# Swapping side chains on a minibinder for a HicB antitoxin

A tyrosine sits amid the binding site on this Aerococcus protein, a type II toxin-antitoxin system HicB family antitoxin. It shares a helix with hydrophobic and acidic residues, and the starting design, a 69-residue minibinder, laid its first and third helices against the site.

Target: MKKSYPALFYFDKEFDGYFISFPDLNDGATQGESISDALYMASEYLGIVLGDALESNKKIPQPSNINDLSLVENYPYKEDINWQDDYDMEKSFISMVVTDVSEYLNLDELVDVTVSIPVWAESLAEGDGFDLSKLLTEAISNKHSNI

Starting binder: MKISWHSLRKMVAEQIEKFAKGDASEEELEDLIDILENVDVAEEDVEKVKYMKRIAEFQLRFLKRKEKQ

A script chose the swaps, and each candidate was compared with the parent, the best design up to that point. All structures and binding effects here were computed from a model's assessment of the predicted interface, and none was measured.

## I55V

Binder I55, on helix 3, rested against that tyrosine, target Y45. Shortening it was predicted to be harmful. Valine still reached Y45, but probably filled the space less well.

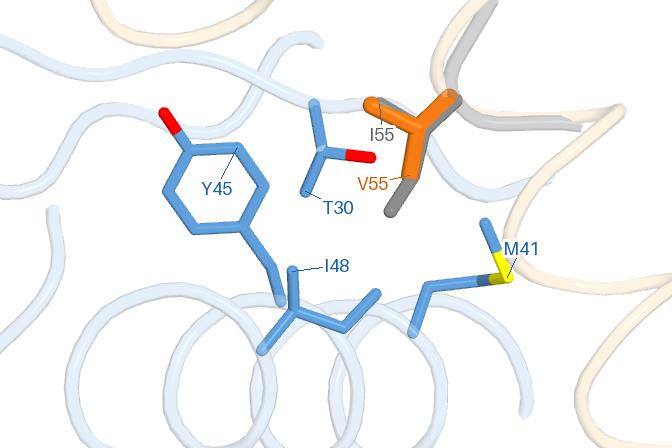
I55V near target T30, M41, Y45 and I48, with the old side chain gray, the new one orange and target residues blue. Throughout, dashed lines are the polar contacts of just the one model drawn; the discussion ignores those that don't recur across predictions.

## A13G/F19M/Q59Y

Binder A13 lay against target D52, while binder F19 and Q59 only grazed the target around A29. The modelled interaction got much weaker.

Y59 hydrogen-bonded to target Y45 and the A29 backbone, but G13 left D52 and M19 had no stable partner. Glycine may have destabilized helix 1, though the swaps cannot be judged separately.

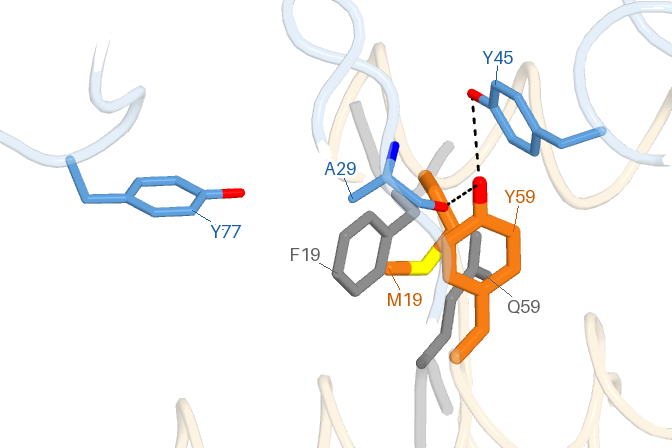
Q59Y and F19M with target A29, Y45 and Y77.

## R9M/I16W/R54A

Binder R9 formed salt bridges with target D52 and E55, I16 touched target Y45 and V49, and R54 paired with target D37. This candidate underperformed badly in silico.

M9 kept the arginine's packing against target I48 and Y104, and W16 also reached I48, but those salt bridges vanished. Losing them plausibly outweighed any added packing.

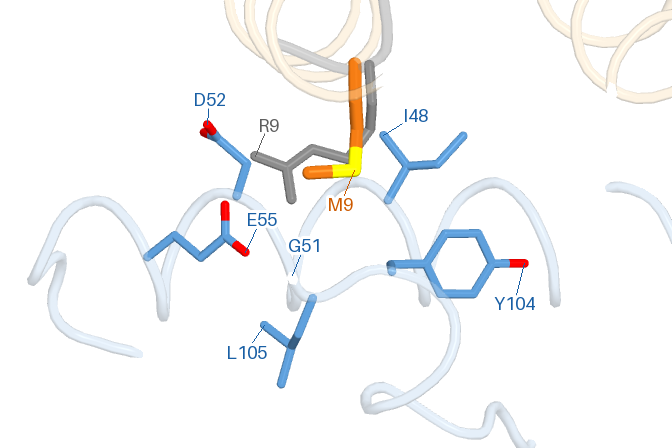
R9M among target I48, D52, E55 and Y104.

## R9W/R65I/K66Y

All three original residues paired with target acids: R9 with D52 and E55, R65 with D12 and E14, and K66 with D80. Together, the swaps were predicted to be harmful.

W9 lay across its acidic neighbors without complementing their charge, and I65 and Y66 made no lasting contact. A new bridge from binder K10 to target D52 apparently could not compensate.

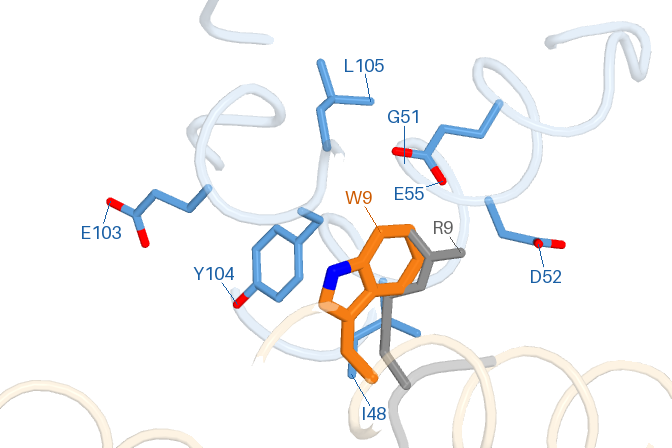
R9W with target G51, D52, E55 and Y104.

## H6Q/I55G/R65I

Binder H6 hydrogen-bonded to target E55, I55 leaned on target Y45, and R65 bridged to target D12 and E14. The result was a far weaker modelled interaction.

Q6 bonded to target N106 instead, G55 lost Y45, and I65 disengaged. The glycine is a reasonable suspect, since even valine had been unfavorable there, but all three may have contributed.

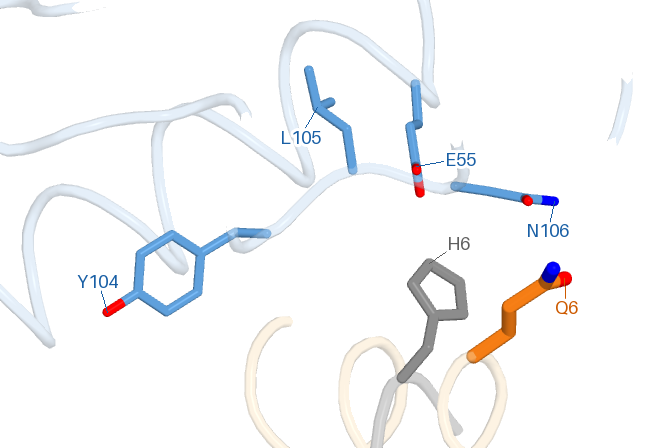
H6Q beside target E55, Y104 and N106.

## S4N

Binder S4 sat in a loop with no consistent target contact. Its replacement was predicted to be harmless, but offered no gain and was not kept. Asparagine merely brushed target D108, probably too lightly to matter.

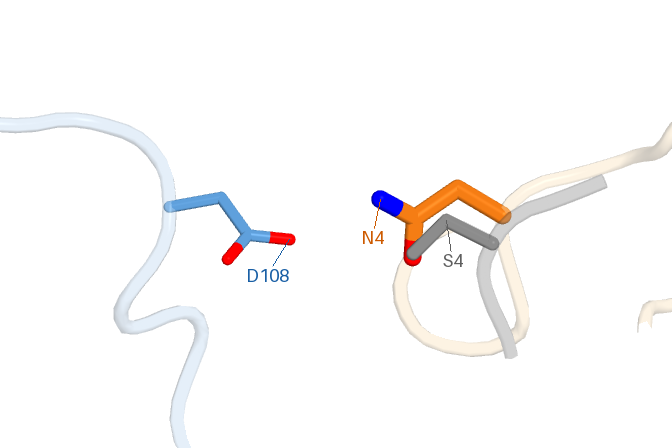
S4N and target D108.

## K48H

On helix 3, binder K48 skimmed target E103. The candidate performed about like the parent in silico and was set aside. Histidine hydrogen-bonded to target E44 and touched Y104, so new contacts alone did not guarantee an advantage.

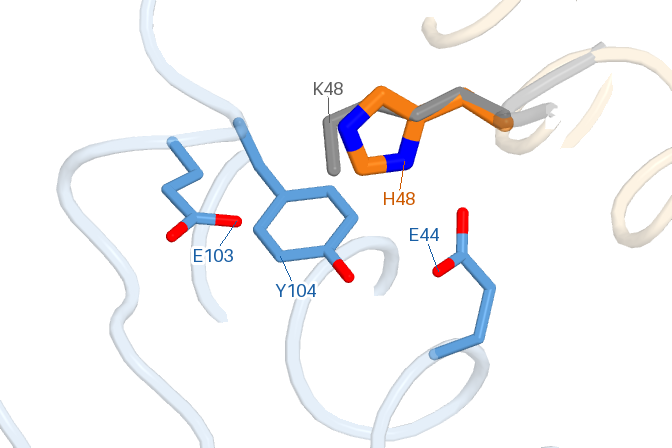
K48H near target E44, E103 and Y104.

## Y51R

Binder Y51 lay against target M41 and E44. With arginine there, the modelled interaction got stronger, and this candidate became the parent.

R51 retained that packing, formed a salt bridge with E44 and hydrogen-bonded to target Y40. Arginine likely suits this spot because its long stem can cover methionine while its charged tip meets the acid.

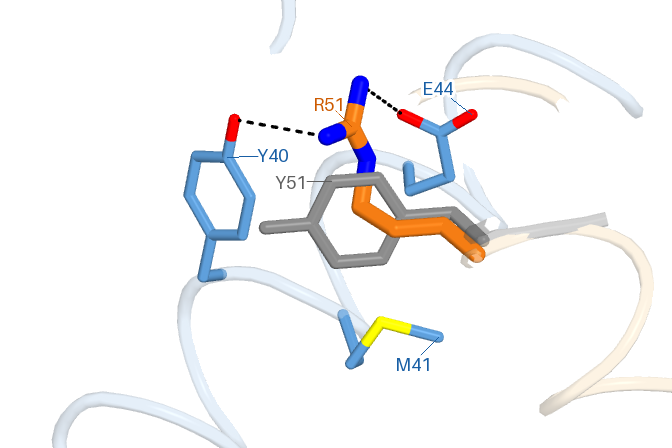
Y51R with target Y40, M41 and E44.

## W5F/K10D/A20I

Binder W5 rested on target Y104, while K10 and A20 lightly touched target D52 and N26, respectively. The combination was predicted to be very harmful.

F5 stayed on Y104, D10 lost contact, and I20 met target Y45, V49 and D52. Binder I16 and F58 each lost some packing, suggesting a shifted pose. Placing an acid near D52 may also have hurt.

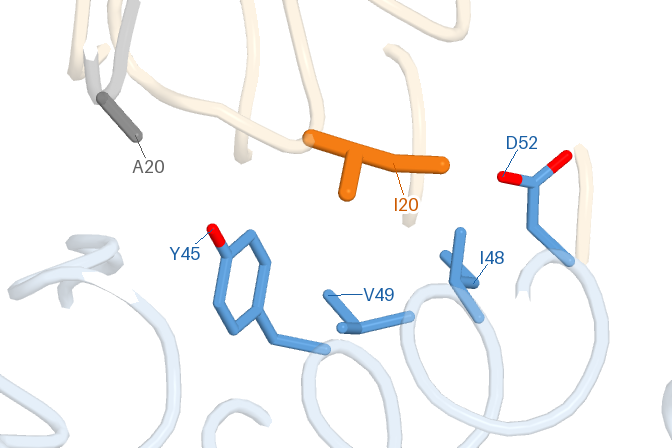
A20I with target Y45, V49 and D52, the old binder overlaid on the new pose.

## I16V

Binder I16 nestled against target Y45 and V49. Trimming it left the modelled interaction essentially unchanged, and the parent stayed. Valine held Y45 but lost V49, hinting that the latter contact was dispensable.

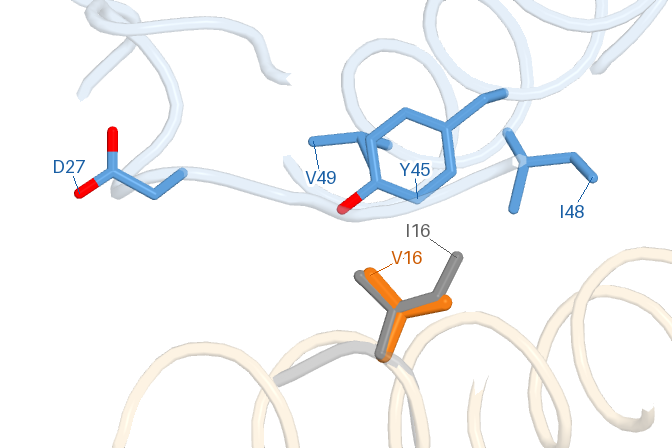
I16V near target Y45, I48 and V49.

## R54L

Binder R54 paired with target D37 and lay along target M41. The leucine version underperformed in silico. It preserved the M41 contact, which points to the missing salt bridge as the cost.

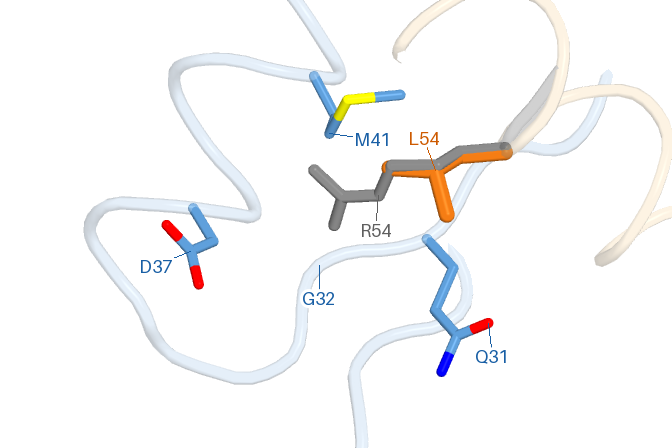
R54L beside target D37 and M41.

## R54E

The same arginine, partner to target D37 and M41, next became glutamate. This swap was predicted to be harmful. E54 still touched M41 but put a negative charge beside D37, and binder R51 lost its hydrogen bond to target Y40. Both single swaps suggest a preference for positive charge here.

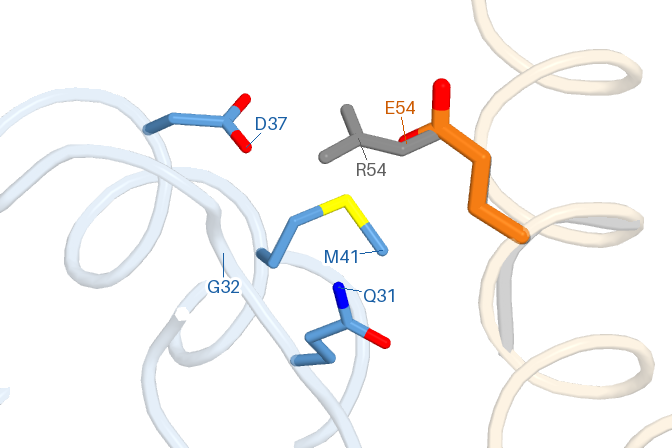
R54E with target Q31, D37 and M41.

## R9K/A20L/K48H

Binder R9 bridged to target D52 and E55, A20 grazed target N26, and K48, in this parent, hydrogen-bonded to the backbone of target E103. The candidate outperformed the parent by a wide margin in silico, and all three swaps were carried forward.

K9 kept target E55, I48 and Y104 but gave up D52. L20 made glancing contacts with target L25 through G28 and Y45, and H48 hydrogen-bonded to target E44. Leucine may have loosely filled a gap while lysine preserved a useful charge. K48H alone had made little difference in an earlier parent, and no single swap can be credited here.

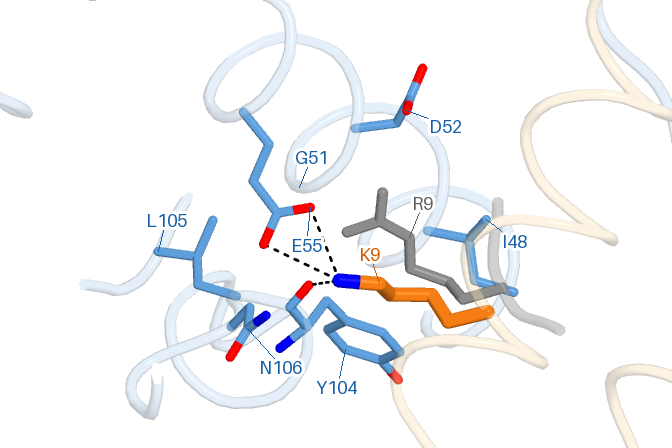
R9K among target I48, D52, E55 and Y104.

## L20F

Binder L20 skirted target L25 through G28 and Y45. Phenylalanine made the modelled interaction much weaker.

The ring settled against target N26, and binder R51 lost its packing with target Y40. A rigid aromatic group may fit poorly here, although the contacts do not explain so large a drop.

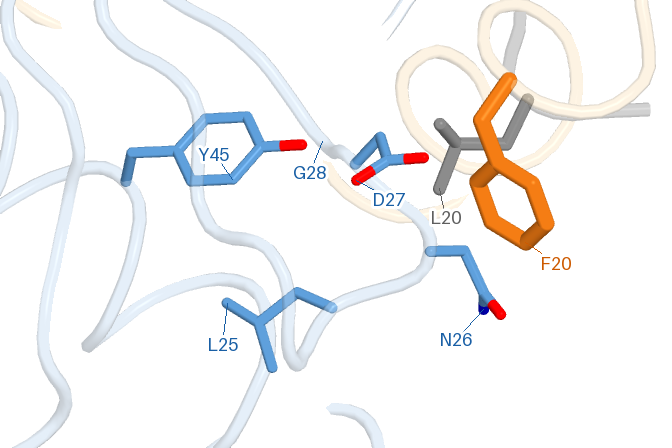
L20F with target L25, N26, D27, G28 and Y45.

## K68A

Binder K68, near the end of helix 3, had no regular partner on the target. Alanine was predicted to be harmless, without earning a place in the parent. It too stayed clear of the target, and binder R65 lost its bridge to target D12 at no evident cost.

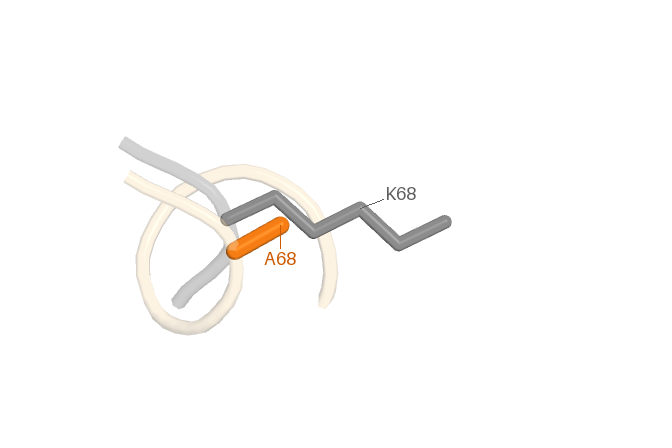
K68A, with no target residue close enough to draw.

## F58L

Binder F58 covered target strand residues F19, A29, T30 and Q31. In silico, leucine underperformed. It touched the same residues, so the difference probably lay in how well a broad, flat ring covers this surface.

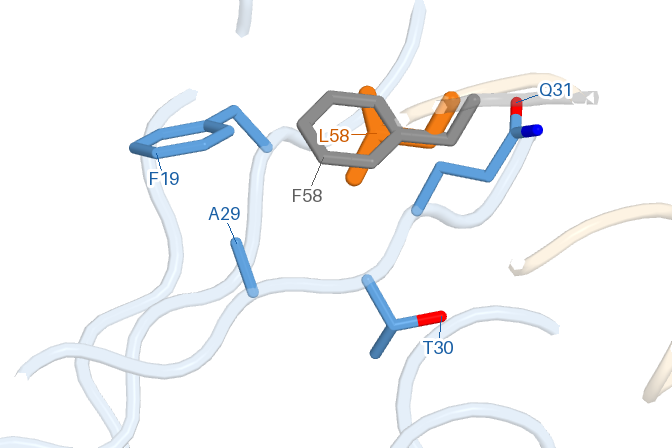
F58L against target F19, A29, T30 and Q31.

## R51I

Binder R51 lay against target Y40 and M41 and formed a salt bridge with target E44. The modelled interaction got weaker with isoleucine.

I51 kept the packing but lost the bridge, and binder H48 also let go of E44. As with the original tyrosine, an uncharged side chain seemed to serve this acid less well.

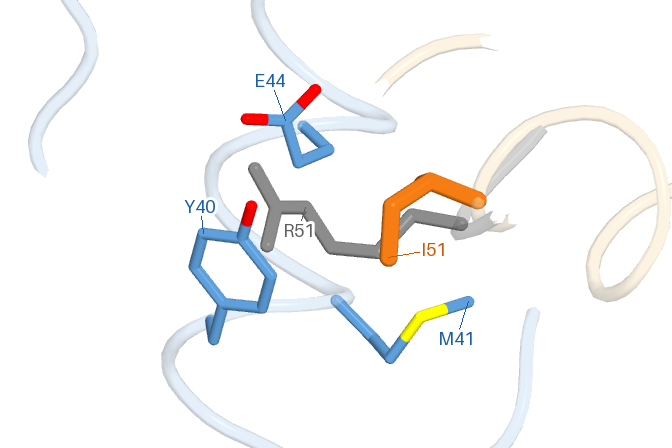
R51I with target Y40, M41 and E44.

## The final design: R9K/A20L/K48H/Y51R

The best design combined Y51R with R9K/A20L/K48H. It far outperformed the starting binder in silico, and its interface was predicted with confidence.

Final binder: MKISWHSLKKMVAEQIEKFLKGDASEEELEDLIDILENVDVAEEDVEHVKRMKRIAEFQLRFLKRKEKQ

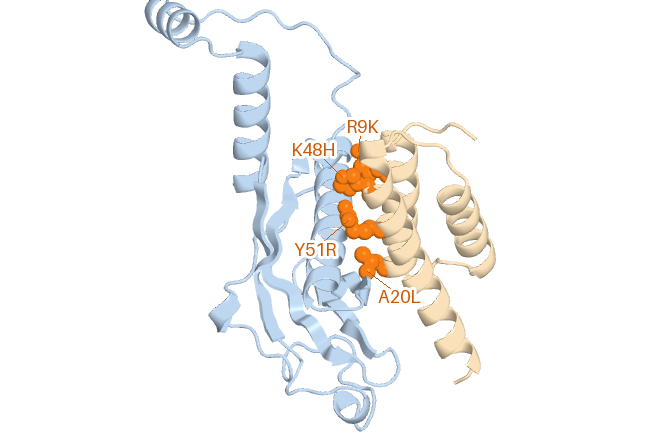
The final complex, with the target pale blue, the binder pale orange and the side chains changed by R9K/A20L/K48H/Y51R as orange spheres.

## What this target wants

The predictions favor hydrophobic packing bordered by positive charges. Single swaps give the clearest support on binder helix 3: arginine at 51 for target E44, arginine at 54 for target D37, isoleucine at 55 against target Y45, and phenylalanine at 58 over the target's strands.

On binder helix 1, either isoleucine or valine served at 16, and leucine was strongly preferred to phenylalanine at 20. Combined swaps suggest, less firmly, keeping positive residues at binder 9, facing target E55, and at 65, facing target D12 and E14. Histidine at binder 48 was compatible with target E44, while positions 4 and 68 tolerated the changes tried.

The predictions argue against removing the charge at binder 51 or 54, placing an acid beside target D37, shrinking binder 55 or 58, and putting a bulky ring at 20.